Changing a minibinder against a spider mite ferroxidase

The target is a ferroxidase from Tetranychidae, possibly one domain of it: MVLTAITQRVNLTAWVIYSKSSQLFYQNGKQYNKFLITRKLSSCCSPDGLMDVNKYEKLSDETLELLCQQFEEMIESRTKLDDSDVELSNGVLTVKLAGNGTYVINKQTPNRQIWLSSPFSGPKRYDWMTDSWIYKRDQTSLQQLLGQEVSKYIDSPVNFDLDSLRKLV

We start from this 75-residue minibinder: GSFMREEVNLLVNGEPTTFLISAGKEDDELDIVILVRTSSGRVPVYNIEIELDPNEDEDEVEVEVEGVKFRFRVQ

Predicted complex (target, then binder):
Amino acid sequence: MVLTAITQRVNLTAWVIYSKSSQLFYQNGKQYNKFLITRKLSSCCSPDGLMDVNKYEKLSDETLELLCQQFEEMIESRTKLDDSDVELSNGVLTVKLAGNGTYVINKQTPNRQIWLSSPFSGPKRYDWMTDSWIYKRDQTSLQQLLGQEVSKYIDSPVNFDLDSLRKLV
Amino acid sequence: GSFMREEVNLLVNGEPTTFLISAGKEDDELDIVILVRTSSGRVPVYNIEIELDPNEDEDEVEVEVEGVKFRFRVQ
């Protein structure tokens, strides 16, 4: 079953309520705070004992910087991508590839993760494992996924190189 | 897994605001990414992980971001 067969709707007109104080959500009529719901912090044999936060910040910042530089270089070298946009700001990298949706790649410090929203494959959460950012469900790396999707989209081989991150751990 | 994306443009306190909404289901988890862009240039991102009830044939999830409520029906 594909997600497109599941009705997902945004009902904005009935429930536009301004609030600056918190991010709230409801599941089956129950109200939740974003940090109190569905979060299970590792306290034992979880595969992700939390990395030191300062180390995570350096690692995640360098990840986004490298990706930003490599997307910029890729776009600059290809006239097919002239209508593209790359922006890195406040821990959020956004990449719009000409005539396509937007990649969103951001730091998620509380979980020591990098989140990806791909216009081709949707949301994915990456954990640092030994020497790379890994999507646990299929064991692929962030750089592998981006290389595969972008190469297919532009019909030209593109590789992303995050191997220098190993020096920061 | 499968996913949805939607772009919504609203006025929030009189400020033009764009919400790029992405949601994907994997097993019993719903992952939501909401990118918010305003005319002031802020780019906050909200990452929301929700555990679905495996005993329900349909879940309804509602999130509030920047004073706007978004509702998802997941089957």
């Amino acid at each position: 079953m594909v997600l497109t067969a599941i009705t997902q709707r945004v009902n904005l007109t009935a429930w536009v309520i301004y609030s600056k104080s918190s991010q709230l959500f409801y599941q089956n009529g129950k109200q939740y705070n974003k940090f109190l719901i569905t979060r299970k912090l590792s306290s034992c044999c979880s595969p992700d004992g939390l990395m030191d936060v300062n180390k995570y910040e350096k690692l995640s910042d360098e990840t986004l910087e490298l990706l930003c530089q490599q997307f910029e270089e890729m776009i600059e070298s290809r006239t097919k991508l002239d209508d593209s946009d790359v922006e890195l700001s406040n821990g959020v990298l956004t990449v719009k590839l000409a005539g396509n949706g937007t990649y969103v790649i951001n730091k998620q410090t509380p979980n020591r993760q990098i989140w990806l929203s791909s216009p081709f494959s949707g949301p994915k959460r990456y954990d640092w494992m030994t020497d790379s950012w890994i999507y646990k469900r299929d064991q692929t790396s962030l750089q592998q996924l981006l290389g595969q999707e972008v190469s297919k989209y532009i019909d030209s081989p593109v590789n992303f190189d995050l191997d220098s991150l190993r020096k920061l751990v | 897994g499968s996913f949805m994306r939607e772009e919504v443009n609203l006025l929030v306190n009189g400020e033009p605001t764009t919400f790029l909404i992405s949601a994907g289901k994997e097993d019993d988890e719903l992952d939501i990414v909401i990118l918010v862009r305003t005319s002031s240039g802020r780019v906050p991102v909200y990452n929301i992980e929700i555990e679905l009830d495996p005993n329900e044939d349909e879940d309804e999830v509602e999130v509030e971001v920047e004073g706007v409520k978004f509702r998802f029906r997941v089957q």

Every structure and binding effect here is a model's prediction, not an experimental finding.

With the binder's methionine 4 changed to glutamine, glutamate 26 to leucine and glutamate 66 to methionine, it is expected to bind about as tightly. As the pose shifts, Gln4 leaves the target's Gln8 for Val10 and a hydrogen bond to the Asn11 backbone. Leu26 rests against the target's Arg137 as the glutamate did, and loop position 66 still has no steady partner. The starting design remains the current lead.

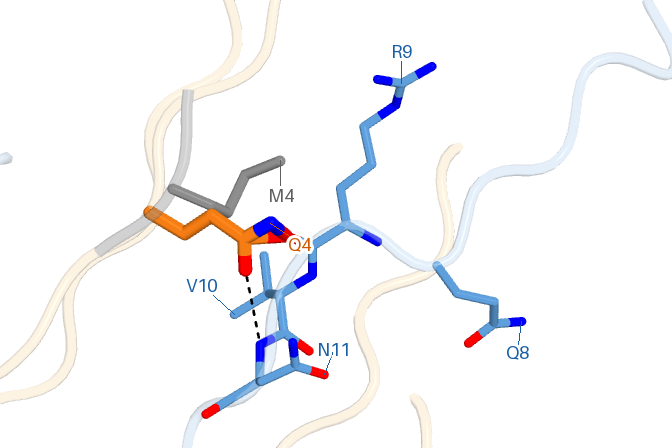
Methionine 4 to glutamine, with the old side chain gray, the new one orange and the target's Gln8, Val10 and Asn11 blue. Only one of the repeated predictions is pictured each time, with dashes for its possible hydrogen bonds; the description keeps to bonds found in a majority of the models.

Changing aspartate 31 to tyrosine and tyrosine 46 to leucine seems to hurt predicted binding badly. Position 31 still lies against the target's Trp115, Pro123 and Arg125, but its salt bridge to Arg125 becomes a hydrogen bond, and the binder's Glu29 loses its own bridge to that arginine. Position 46 hardly touched the target, so lost charge pairing is a likely cause, though the changes are not separated.

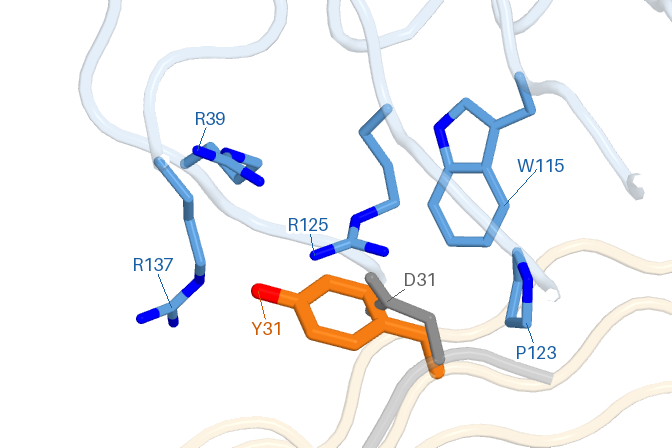
Aspartate 31 to tyrosine, beside the target's Trp115, Pro123 and Arg125.

After valine 33 to isoleucine, glutamate 60 to aspartate and lysine 69 to arginine, the modelled interface is plausibly less stable. Ile33 keeps the valine's target partners, Trp115, Ser117 and Pro123, while Asp60 and Arg69 gain backbone hydrogen bonds to the target's Asn28 and Ile17. These contacts don't explain the decline.

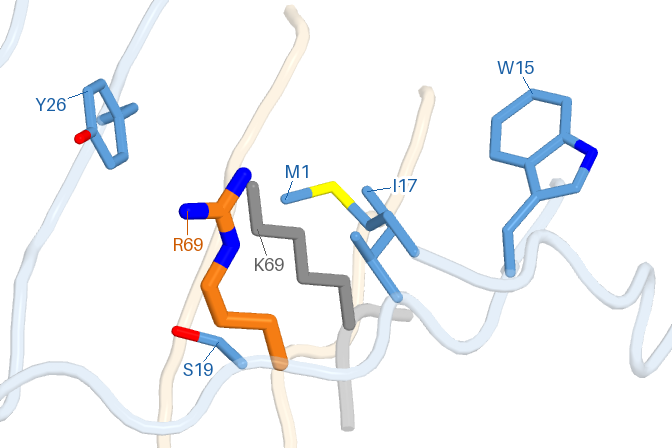
Lysine 69 to arginine, near the target's Ile17 and Ser19.

With valine 63 to tryptophan and lysine 69 to methionine, the binder is expected to bind less tightly. Trp63 reaches the target's Ile37, and Met69 stays on Ile17, adding a backbone hydrogen bond. But the pose shifts and the binder's Val33 comes off the target's Pro123, so the added bulk may cost some fit elsewhere.

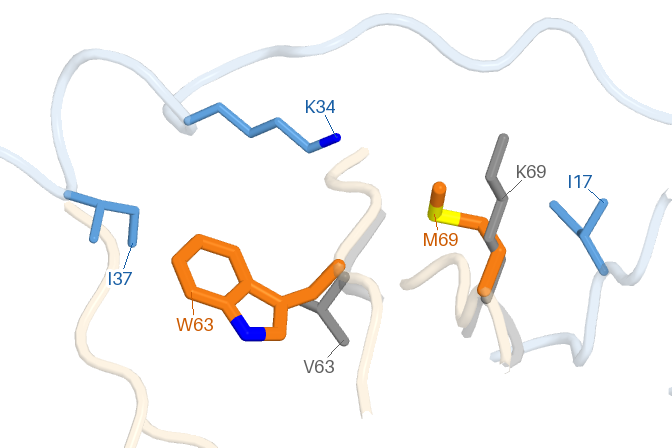
Valine 63 to tryptophan and lysine 69 to methionine, with the old binder laid onto the new pose near the target's Ile17 and Ile37.

Taking glutamate 58 to glutamine, glutamate 62 to glutamine and valine 68 to asparagine seems to weaken predicted binding. None of these positions does more than graze the target, before or after. Again the binder moves and its Val33 loses the target's Pro123, which suggests an indirect effect.

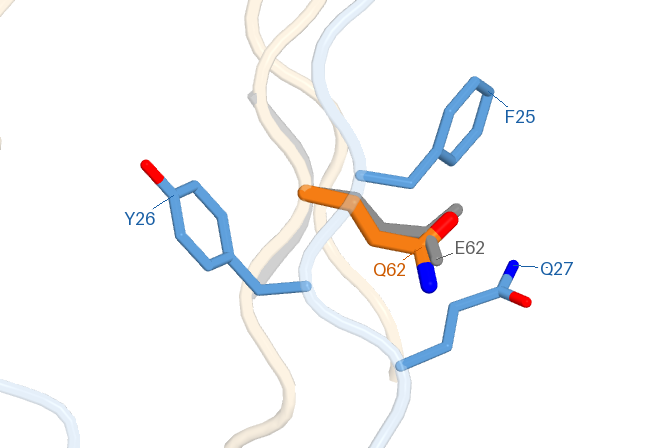
Glutamate 62 to glutamine, with the old binder laid onto the new pose near the target's Phe25 and Tyr26.

The computed interface after phenylalanine 72 to tyrosine is plausibly far less stable. The phenylalanine had no steady target contact and the tyrosine only brushes the target's Ile17, yet the binder takes a different pose. Perhaps the added hydroxyl disturbs the binder's own packing; the contacts cannot tell us.

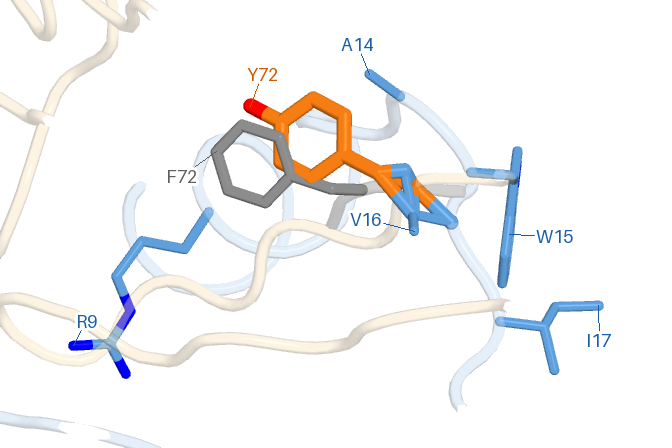
Phenylalanine 72 to tyrosine, near the target's Trp15 and Ile17.

With aspartate 31 to glutamate and valine 33 to alanine, we expect the binder to bind less tightly. Glu31 keeps the salt bridge to the target's Arg125. Ala33, however, loses the target's Trp115 and Pro123 and scarcely reaches Ser117. A methyl group probably underfills this patch, though the longer acid may share the blame.

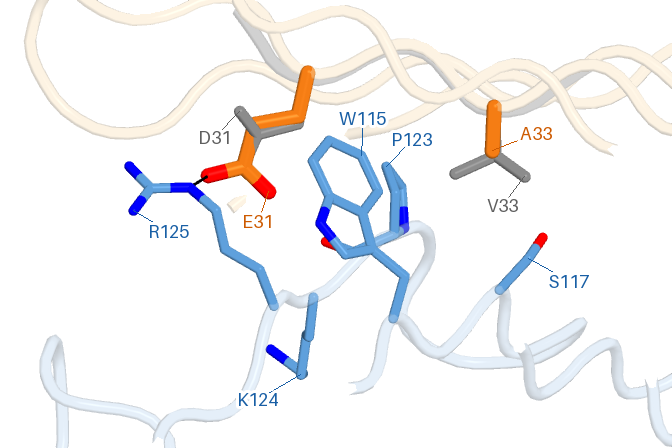
Aspartate 31 to glutamate and valine 33 to alanine, facing the target's Trp115, Ser117, Pro123 and Arg125.

Changing glutamate 49 to glutamine seems to help predicted binding. The salt bridge to the target's Arg125 becomes a hydrogen bond, and the side chain now also lies against Trp115. Elsewhere, the binder's Leu20 meets the target's Thr102. Since the binder's Glu29 and Asp31 already pair with Arg125, a neutral amide may suit this spot better than another acid. This variant becomes the current lead.

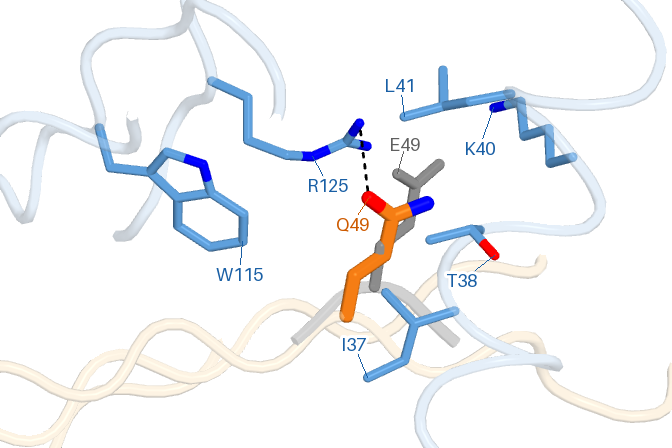
Glutamate 49 to glutamine, beside the target's Trp115 and Arg125.

After valine 45 to alanine, isoleucine 48 to phenylalanine and aspartate 59 to asparagine, the modelled interface is plausibly more stable. Ala45 still sits on the target's Val92 and Asn106, and Asn59 keeps the hydrogen bond to Asn28. Phe48 settles against the target's Lys34, where the isoleucine made only glancing contacts. That packing may help, but no change is isolated. We carry all three into the current lead.

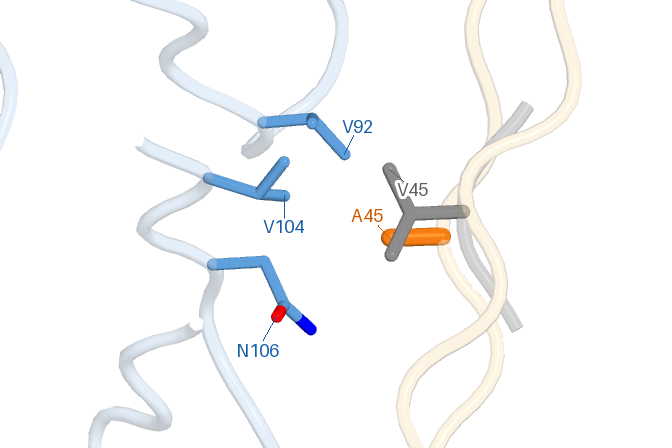
Valine 45 to alanine, against the target's Val92, Val104 and Asn106.

With valine 33 to phenylalanine, the binder is expected to bind less tightly. The ring adds the target's Val104, Asn106 and Leu116 but gives up Pro123, and the binder's neighboring Leu35 is drawn off the target's Thr94. Together with the isoleucine and alanine variants, this suggests a site that valine fits closely.

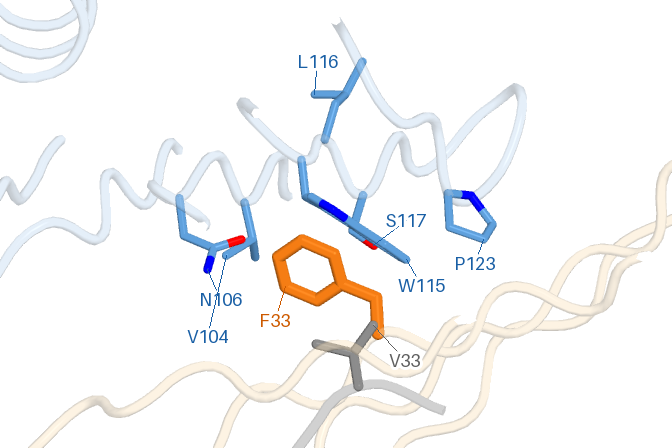
Valine 33 to phenylalanine, among the target's Val104, Asn106, Trp115, Ser117 and Pro123.

Changing methionine 4 to tryptophan, arginine 37 to phenylalanine and asparagine 59 to phenylalanine seems very damaging to predicted binding. None of the new rings finds a steady partner. Gone are Met4's packing on the target's Thr7, Arg9 and Leu12, Arg37's salt bridge to Glu87, and Asn59's hydrogen bond to Asn28. Phenylalanine cannot replace such polar bonds, though we cannot apportion the loss.

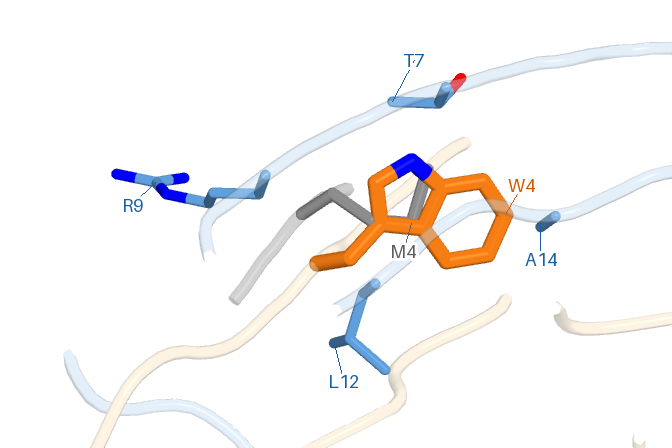
Methionine 4 to tryptophan, near the target's Thr7, Arg9 and Leu12.

The predicted interface after asparagine 47 to phenylalanine is plausibly far less stable. The asparagine hydrogen-bonded to the target's Asn106 and leaned on Trp115; with phenylalanine, no placement of the binder can be trusted. The site probably needs a small polar group.

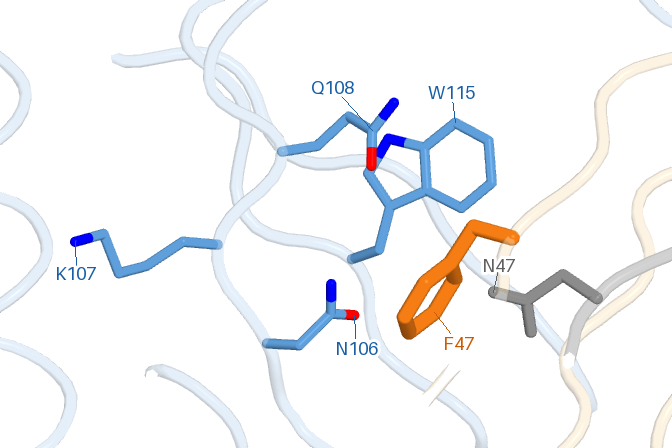
Asparagine 47 to phenylalanine, near the target's Asn106 and Trp115.

With isoleucine 50 to valine, the binder is expected to bind about as tightly. The shorter side chain trades the target's Phe25 for Ile37, and the binder's hydrogen bonds to the target's Gln27 and Asn28 lapse as the pose shifts. Those bonds appear dispensable. The current lead stands.

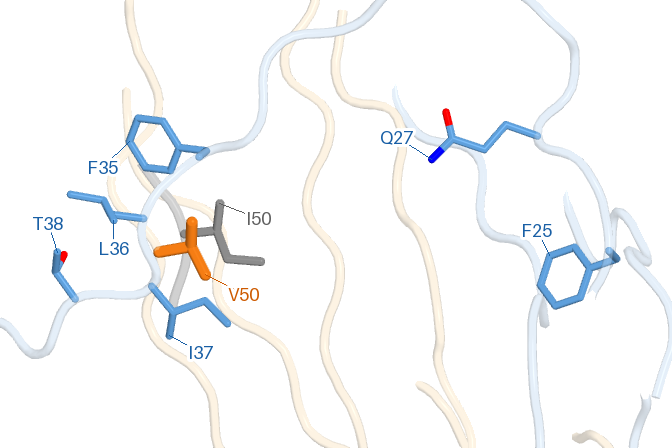
Isoleucine 50 to valine, near the target's Phe25 and Ile37.

Changing glutamine 75 to tyrosine seems not to matter much for predicted binding. The binder's terminal residue loses its packing and backbone hydrogen bond with the target's Asn11, so that contact probably contributes little. We keep the glutamine.

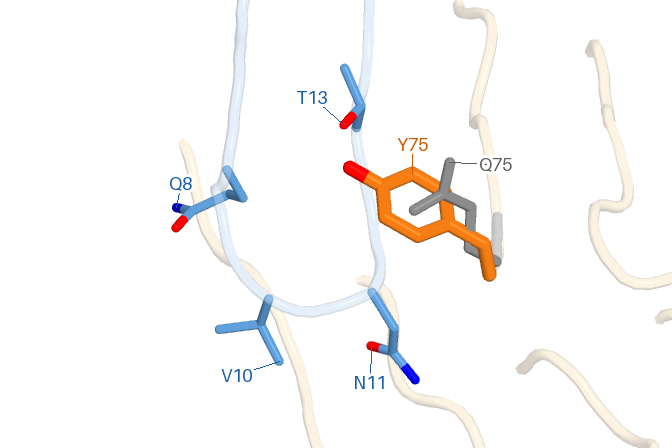
Glutamine 75 to tyrosine, near the target's Val10 and Asn11.

After asparagine 13 to aspartate and proline 44 to alanine, the computed interface is plausibly more stable. Position 13 loses a faint contact with the target's Tyr18, and position 44 still just skims Val92. But in the shifted pose, the binder's Val43 rests on Val92 and its Arg37 regains a hydrogen bond to the target's Thr94. Removing proline may let that strand settle, although the changes are not tested apart. Both join the current lead.

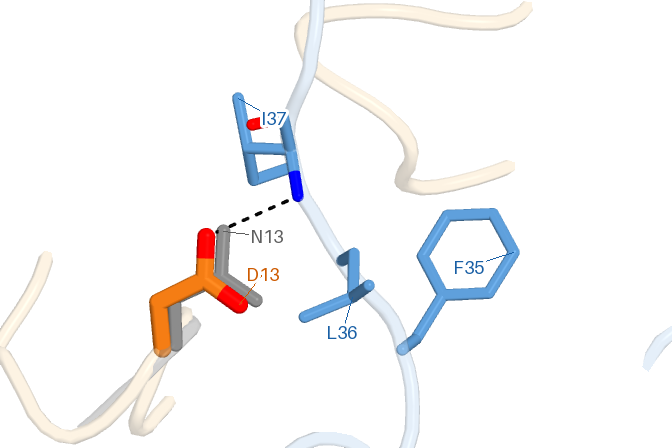
Asparagine 13 to aspartate, with the old binder laid onto the new pose near the target's Phe35, Leu36 and Ile37.

With leucine 11 to histidine and valine 74 to threonine, we expect binding to stay about as tight. Neither position had a steady partner; now His11 makes a backbone hydrogen bond with the target's Tyr18, and Thr74 touches Leu12. These contacts bring no evident gain and are not carried forward.

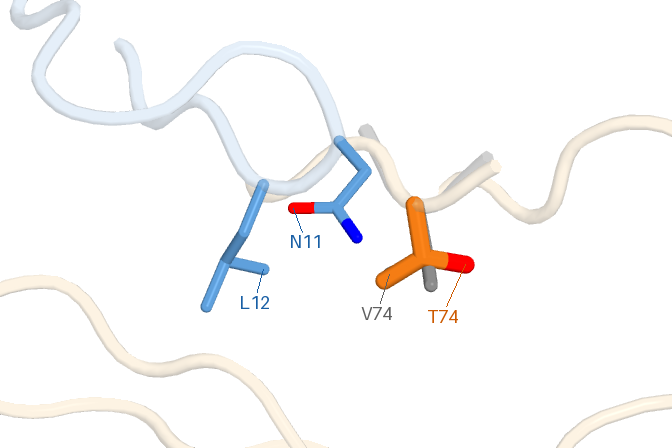
Valine 74 to threonine, with the old binder laid onto the new pose near the target's Asn11 and Leu12.

Changing aspartate 31 to glutamate and phenylalanine 48 to isoleucine seems to hurt predicted binding. Glu31 retains the target's Trp115 and the bridge to Arg125, and position 48, by now only grazing the target, loses a light touch on Leu41. The contacts explain little, but every variant replacing Asp31 has fared worse, always alongside another change.

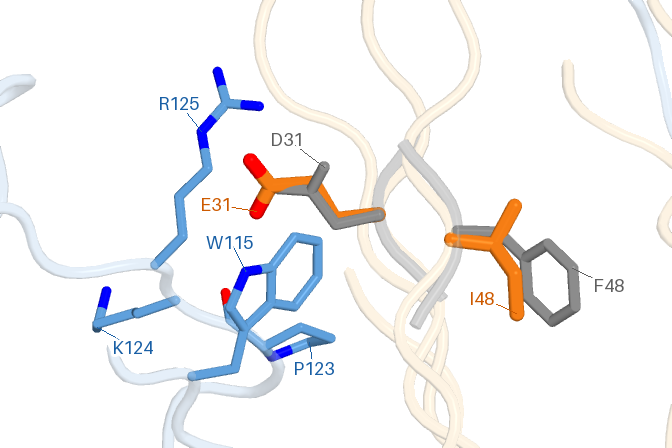
Aspartate 31 to glutamate and phenylalanine 48 to isoleucine, with the old binder laid onto the new pose near the target's Trp115 and Arg125.

The best design overall carries Asp13, Ala44, Ala45, Phe48, Gln49 and Asn59. It is predicted to bind far better than the start, with a confidently modelled interface: GSFMREEVNLLVDGEPTTFLISAGKEDDELDIVILVRTSSGRVAAYNFQIELDPNEDENEVEVEVEGVKFRFRVQ

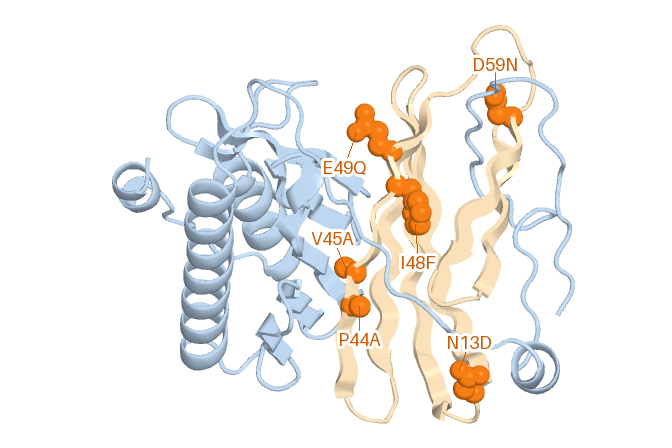
The final complex, with the target pale blue, the binder pale orange and the side chains that differ from the start as orange spheres.

So what does this target want? The predictions favor binder strands laid across its sheet around Trp115. On the binder, they favor valine at 33, over the target's Trp115, Ser117 and Pro123, and asparagine at 47, bonded to Asn106. The target's Arg125 is best served by the binder's acidic Glu29 and Asp31 with neutral Gln49, the only gain traced to a single change.

Around that center, the favored design pairs its Arg37 with the target's Glu87, and its Glu26 and Asp27 with Arg137. Its nonpolar Leu35, Val43 and Ala45 cover the target's Val92, Thr94 and Val104. Its Phe3, Arg5, Leu20 and Ser22 meet the target's Thr102 and the stretch from Ser117 to Gly122, though these four were never varied.

The predictions argue against aromatic rings at binder positions 33 and 47, probably at 31 and 37 too, and against tyrosine at 72. Extra contacts with the target's N-terminal region bring no dependable reward, so the models favor preserving the close fit on the sheet.